Client: My target is an NADP-dependent oxidoreductase from Microbacteriaceae, with this sequence: MSKAVGYSEYGGPEVLEVIEVPEPHAGDGEVRVAVRAAGLNPFDFKVRRGGYIPNHQLPSLQGAEFAGVIDEVGAGVTGWSVGDEVLGWIGRGAQAEYVVVPASQIAAKPAGLDWAVAAGIGLVANTARRSVDSLELGPDDTVLVTAAAGGVGIVTVQFAKATGATVVGTASEANHEFLRGLGVIPVAYGDIPGGTSELERLRAAVPGDYTAALDTIGGNAIRIALALGIPPERINTVADRGAIDELGVNGVGGGKKTSAELAEFARQAADGELVIPIRGTYQLSDVVAAFEDAETGHGLGKVVLLVP

The starting design is a 70-residue minibinder: SELEEFLDDVEDALRDFKKEFPENRDFFDDGLDYVDYLRERAENGESSEEELMEAAKKMLDEHKFEFGEY

Folding the sequences together gives this model.
């Protein structure tokens, strides 16, 4: 028997439990990973709350990304050995003591990369990569990144900066100095009663026109991008499917993951080329508190579960 | 019928997603079960064809957004 995070009813973080499950074992073409850390993502709680994936079956396990140590290697697997340090992705079940995955869904963890960073980087970097690439940015672009301090947002600004574009990111004031350190022009979101509007501050932040937006939060943020004069075909959202139909913006963010890309993201993190702030680490047994933190929608970067 | 053809198309799309994104097969299987549920509602006269097509379209669009590449 081993421990895993699961839930038997839809709801808030309070429905999460650490449950006992039969210990999984690697089959043909698979490895088993003794998990050291597992990432938290909005997909986790969107599904848990109900109504996001119709007919999602209960009880359910949780977690789409992990880092850990291989402790079983299934038949037909080449290139991996027991003891190898890896990071990877899966549909669900990563928030557990063990996860079994196809050998094609892991990459080597660079020596010295922190476990929490390795476990938290894969999904946000993949999403940010697809989003940034979708707009084919370059040095002549001025790009708005919404919710720029969040998990996806913080990677999005770094990938956008790498294109040579001027990057403006909306975030709470507490995170502005961090964003400036990445070369991003920070702007506080939200209208200030009796003061300036978000739109006014965004217009004042740069001398010219905005040419693109990379939305990570949805809602009014997309309408602000439109009000800045950005054409809908130059706006991409990873957070607001409804805006695609309603406003004609792009929705590129998902797609096929590869172990080669995951390895490159891990290398960038290990070398300091990509910074993934970890704002909180929680033991597996504290998963309710971890999701209460993650679901606030505030704070810099990622929350991660640690597994002893 | 138009509904039957649309539900067949949604089912085919979900099966293609299972092949392309096997790590998420459980969510696509949930979607296939949902298509069967919508067929049952149609057979029983429990919802209009318009409502059933909208529900199936909404699910397919959500899967494309969350998992697909477009």
């Amino acid at each position: 028997m081993s421990k895993a995070v699961g839930y038997s009813e839809y709801g808030g973080p309070e429905v999460l439990e650490v449950i006992e499950v039969p210990e999984p074992h690697a089959g043909d073409g698979e490895v088993r990973v003794a998990v050291r850390a597992a990432g938290l993502n909005p997909f986790d709680f969107k599904v848990r709350r109900g109504g996001y994936i119709p007919n999602h079956q209960l009880p359910s396990l949780q977690g789409a990304e992990f880092a850990g140590v291989i402790d079983e290697v299934g038949a037909g697997v080449t290139g991996w050995s027991v003891g190898d340090e890896v990071l990877g992705w899966i549909g669900r079940g990563a928030q557990a003591e063990y996860v079994v995955v196809p050998a094609s869904q892991i990459a080597a963890k660079p020596a010295g990369l922190d476990w929490a960073v390795a476990a938290g980087i894969g999904l946000v970097a993949n999403t940010a990569r697809r989003s940034v690439d979708s707009l084919e940015l370059g040095p002549d672009d001025t790009v708005l990144v919404t919710a720029a301090a969040g998990g996806v947002g913080i990677v999005t600004v770094q990938f956008a900066k790498a294109t040579g574009a001027t990057v403006v990111g909306t975030a709470s004031e507490a995170n502005h100095e961090f964003l400036r350190g990445l070369g991003v022009i920070p702007v506080a979101y939200g209208d200030i009663p009796g003061g300036t509007s978000e739109l006014e501050r965004l217009r004042a932040a740069v001398p010219g026109d905005y040419t693109a937006a990379l939305d990570t939060i949805g809602g009014n943020a997309i309408r602000i991008a439109l009000a800045l004069g950005i054409p809908p075909e130059r706006i991409n959202t990873v957070a607001d499917r409804g805006a695609i139909d309603e406003l004609g913006v792009n929705g590129v963010g998902g797609g096929k993951k590869t172990s080669a890309e995951l390895a490159e993201f891990a290398r960038q993190a290990a070398d300091g080329e990509l910074v993934i702030p970890i704002r909180g680490t929680y033991q597996l047994s504290d998963v309710v508190a971890a999701f209460e933190d993650a679901e606030t929608g505030h704070g810099l970067g990622k929350v991660v579960l640690l597994v002893p | 019928s138009e509904l039957e053809e649309f539900l067949d198309d949604v089912e085919d799309a979900l099966r293609d997603f299972k092949k392309e994104f096997p790590e998420n097969r459980d969510f696509f299987d949930d979607g296939l079960d949902y298509v069967d549920y919508l067929r049952e509602r149609a057979e029983n006269g429990e919802s209009s064809e318009e409502e059933l097509m909208e529900a199936a379209k909404k699910m397919l669009d959500e899967h494309k957004f969350e998992f697909g590449e477009y």

How does it sit on the target?

Consultant: Mainly through its second and third helices. On helix 2, the binder's F27 rests against the target's F43, I53, H56, G91 and R92, while D26 forms a salt bridge with target R92, and D30 and Y34 lie along the target loop from P54 to Q57. On helix 3, F65 nestles among the target's V238, A239, R241, I244 and G251, E66 hydrogen-bonds to target Y52, and F67 leans on target F43 and I53. Nearer the binder's N-terminus, E20 and F21 meet target K256, and E23 meets target W89.

All structures and binding outcomes here are computed predictions, with no experiment behind them. Each round is compared with the template, meaning the best design so far.

Client: What does E62K do, in the binder's third helix?

Consultant: It is predicted to impair binding. E62 lies against the target's R241, and lysine would put a positive charge beside that arginine. Repulsion is a plausible cause, but the variant cannot be placed reliably on the target, so its new contacts are unknown.

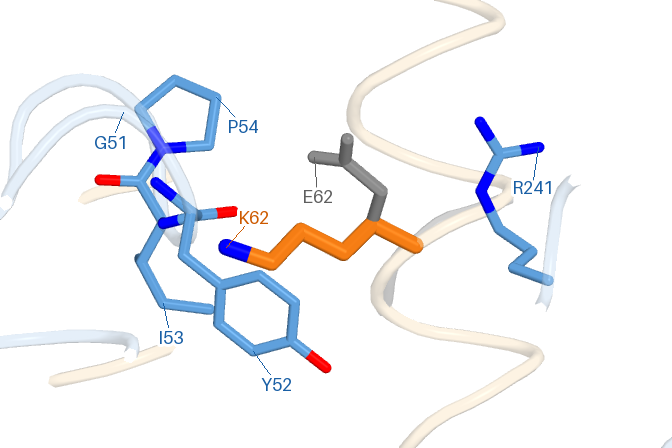
E62K is overlaid on the earlier design's pose, with the old side chain gray, the new one orange, and target residues G51, Y52, I53, P54 and R241 blue. Only one of the repeated predictions is pictured each time, with dashes for its possible hydrogen bonds; the description keeps to bonds found in a majority of the models.

Client: And F67Y, at the end of that helix?

Consultant: Predicted binding is greatly impaired, and the starting design remains the template. F67 sets its ring against the target's F43 and I53 while its backbone hydrogen-bonds to that of target G255. With tyrosine, no dependable pose emerges. The only addition is a hydroxyl, which suggests that this hydrophobic spot has trouble housing a polar tip or the extra length.

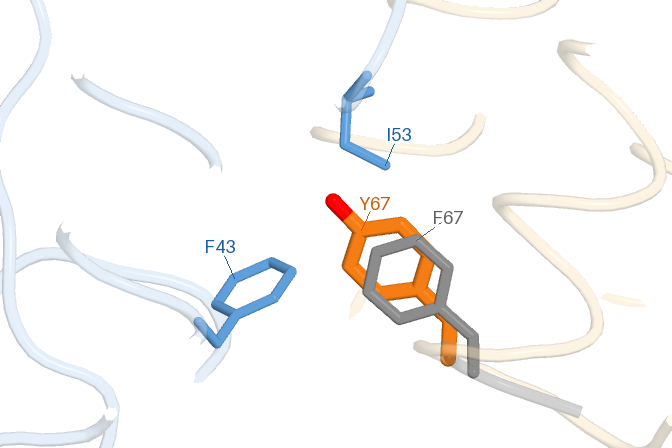
F67Y is shown with the target's F43 and I53.

Client: What about E62N?

Consultant: That is predicted to improve binding greatly, and it becomes the template. Where glutamate simply rests against the target's R241, asparagine hydrogen-bonds to it. Elsewhere, target H56 loses its contact with binder F27 and its hydrogen bond with D30. A short, neutral amide seems to fit here better than either of the longer, charged side chains.

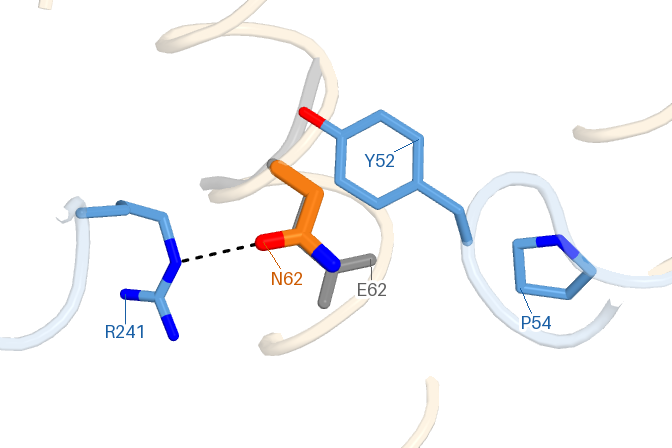
E62N appears beside target residues Y52, P54 and R241.

Client: How does F27H, in helix 2, fare together with F67Y?

Consultant: The pair is predicted to impair binding severely. H27 still touches the target's F43 and I53 but gives up G91 and R92. Y67 keeps the backbone bond to target G255 yet loses F43 and I53, and binder G68 loses its own bond to G255. New contacts between binder N62 and target Y52 do not compensate. Since F67Y is harmful alone in the starting design, it may explain much of this, leaving the histidine's share unclear.

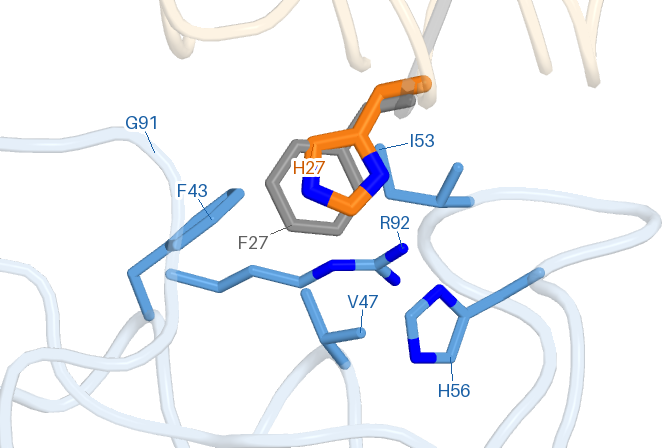
F27H is drawn among the target's F43, V47, I53, H56, G91 and R92.

Client: Suppose F21Y, in the loop after helix 1, is combined with D30H in helix 2.

Consultant: Modelled binding is again heavily impaired, though the contacts do not explain why. Y21 lies against the target's G255 and K256 just as phenylalanine does. H30 keeps target N55 and H56 and adds packing against Q57, and binder E66 even gains a salt bridge to target K46. Neither substitution can be singled out, and neither is kept.

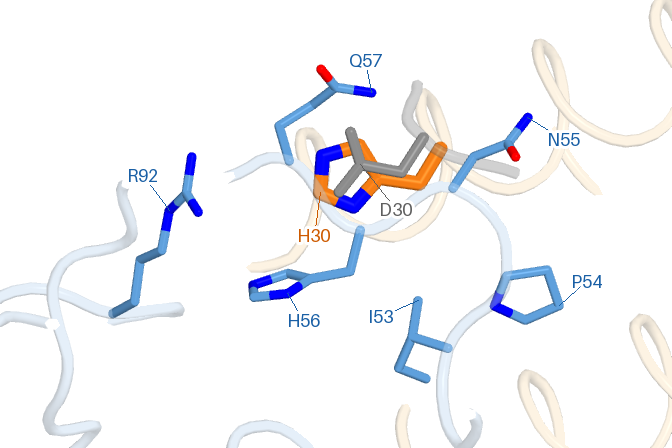
D30H is shown with target residues I53, P54, N55, H56, Q57 and R92.

Client: What happens with F21M plus E66F, in helix 3?

Consultant: Together they are predicted to impair binding. M21 holds on to the target's G255 but not K256. F66 still meets target F43, but loses both the packing and the hydrogen bond that glutamate makes with Y52. Binder E20 trades its backbone hydrogen bond to target K256 for a salt bridge, and G68 lets go of target G255. A phenyl ring cannot replace a carboxylate as a hydrogen-bond acceptor, which may matter, although this round does not separate the two substitutions.

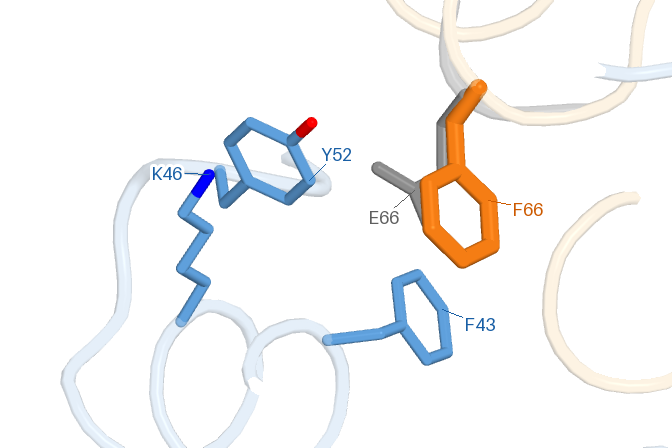
E66F appears with the target's F43, K46 and Y52.

Client: And E20W in helix 1, with G68N in the binder's tail?

Consultant: Expected binding is badly impaired. In the template, E20 has a backbone hydrogen bond with the target's K256, and G68 pairs backbone to backbone with target G255. The variant has no trustworthy placement to compare. Both substitutions add bulk beside the same target loop, so crowding from either is possible.

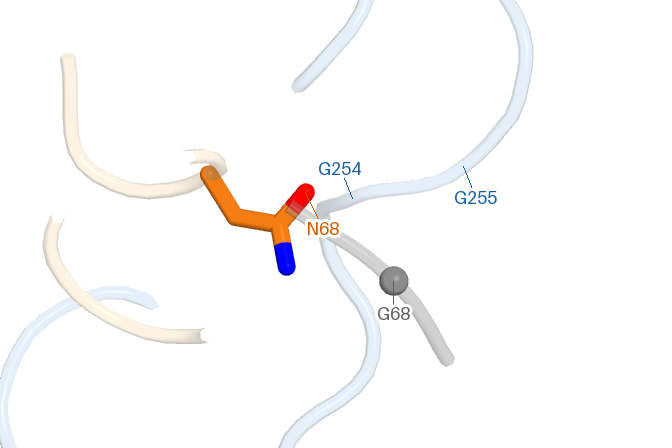
G68N is superimposed on the earlier design's pose beside target G254 and G255.

Client: What does F65V do, in helix 3?

Consultant: It is predicted to impair binding sharply. In the template, F65 reaches the target's V238, A239, D240, R241, I244 and G251. Valine is also hydrophobic, but it is probably too short to span that surface, and its branched shape is less suited to a helix. The variant finds no convincing position on the target.

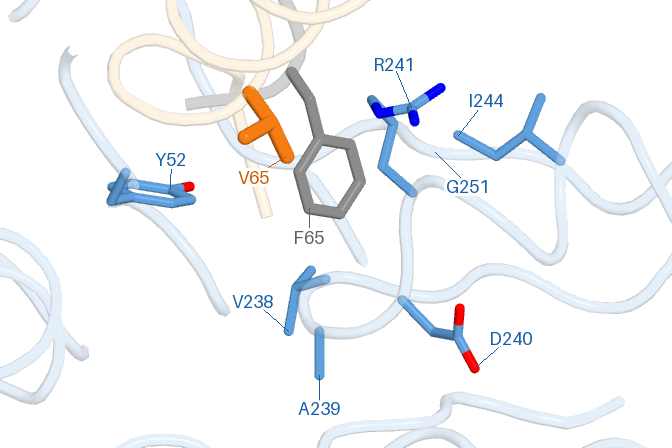
F65V is laid over the earlier design's pose, with target Y52, V238, A239, D240, R241, I244 and G251.

Client: How about G68A by itself?

Consultant: Predicted binding is strongly impaired. Glycine makes the backbone bond to the target's G255, and adding just a methyl group leaves the binding pose uncertain. Glycine fits tight spaces and adopts backbone angles that other residues resist. Either property could explain this result, and could also contribute to the one involving G68N.

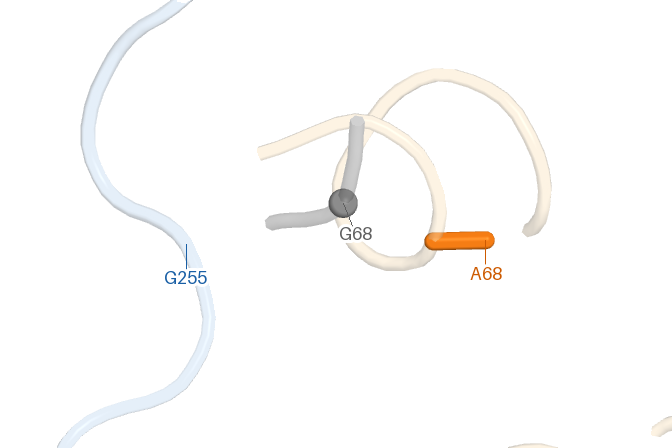
G68A is shown next to the target's G255.

Client: What about N24L, in the loop leading into helix 2?

Consultant: This too is predicted to impair binding greatly, so the template still carries only E62N. N24 merely grazes the target's G91, and the leucine variant yields no reliable pose, so the contacts say little. Asparagine often stabilizes turns, and the damage may lie in the shape of the binder's own loop.

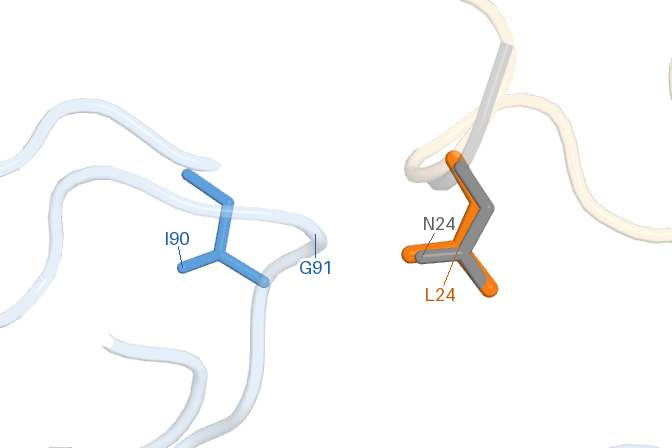
N24L is overlaid on the earlier design's pose near target I90 and G91.

Client: And H63V, in helix 3?

Consultant: Binding is predicted to improve, and H63V joins the template. Histidine rests on the target's I53, whereas valine hardly reaches it. The gains appear elsewhere: binder F27 picks up target V47, D30 packs against target Q57, and N62 against target Y52. Meanwhile, binder F67 loses target I53 and G68 loses its bond to G255. Perhaps the smaller side chain lets its neighbors settle differently. The result also suggests that glycine's value at 68 lies more in its size or flexibility than in that bond.

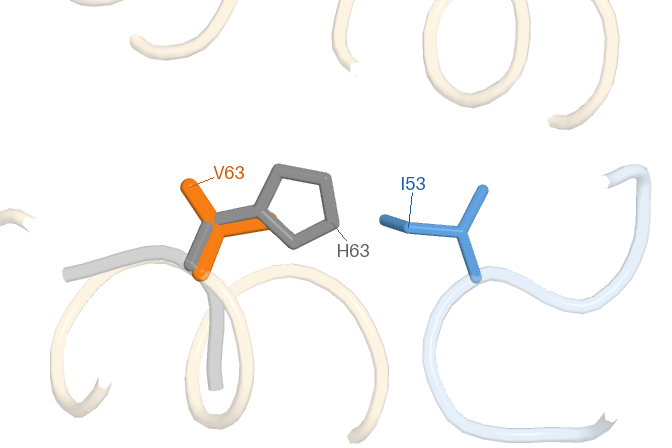
H63V is drawn with the target's I53.

Client: What comes of F27L together with Y70T, at the binder's C-terminus?

Consultant: The combination is predicted to improve binding, and both substitutions enter the template. L27 keeps the target's F43 and I53 while giving up V47, so an aliphatic side chain appears sufficient for this hydrophobic patch. Neither tyrosine nor threonine at 70 has a lasting contact with the target, and binder E23 gains packing against target I90. The contacts do not reveal which substitution brings the benefit.

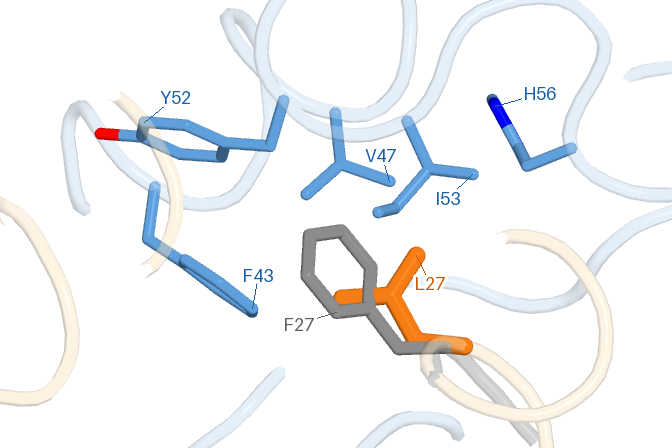
F27L appears among target residues F43, V47, Y52, I53 and H56.

Client: How do D26N in helix 2 and F67I in helix 3 do together?

Consultant: They are predicted to impair binding by a wide margin, and the template stands. Neutral N26 touches the target's R92 without the salt bridge, which binder D30 takes up instead. I67 loses target F43 and the backbone bond to G255, only brushing G254 and G255. Hydrogen bonds from binder E23 to target W89 and from D30 to the Q57 backbone also disappear. The missing charge, the missing ring or both could be responsible.

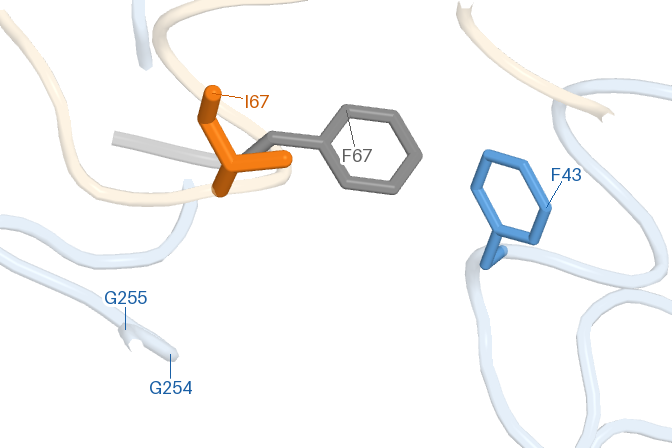
F67I is shown with the target's F43, G254 and G255.

Client: And D26E alone?

Consultant: Predicted binding is essentially unchanged, so the template keeps D26. Glutamate forms the same salt bridge with the target's R92, suggesting that this position tolerates extra length when the charge is preserved.

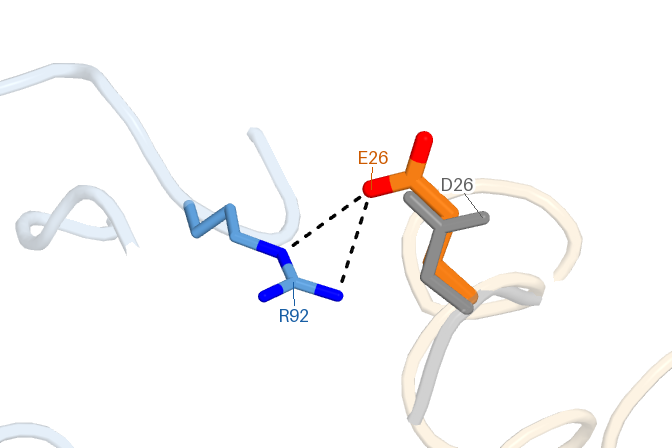
D26E is drawn beside the target's R92.

Client: Which design comes out best overall?

Consultant: The one carrying F27L, E62N, H63V and Y70T. It is predicted to bind far better than the starting design, with a confidently modelled interface. Its sequence is: SELEEFLDDVEDALRDFKKEFPENRDLFDDGLDYVDYLRERAENGESSEEELMEAAKKMLDNVKFEFGET

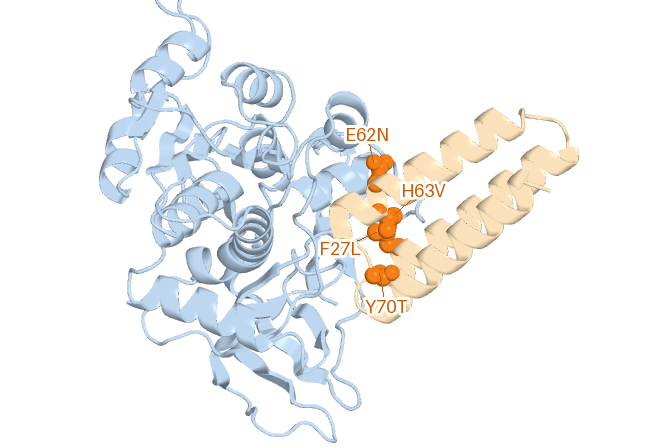
The whole final complex shows the target in pale blue and the binder in pale orange, with side chains that differ from the start as orange spheres.

Client: So what does this target want from a binder?

Consultant: The predictions favor hydrophobic anchors: phenylalanine at binder position 65 against the target surface around V238 and I244, phenylalanine at 67 against target F43 with its backbone bonded to G255, and leucine or phenylalanine at 27 against target F43 and I53.

Around these, they favor asparagine at 62, which in the final design rests on target Y52 and hydrogen-bonds to the G51 backbone, a compact valine at 63, and either acidic residue at 26 facing target R92. The best design also retains E66 for target Y52, E23 for target W89, D30 for target H56 and Q57, and E20 and F21 for target K256, although none of these is tested alone.

They argue against lysine at 62, shrinking F65 to valine, adding a hydroxyl to F67, and replacing N24 or G68, whose importance may lie in shaping the binder's loops.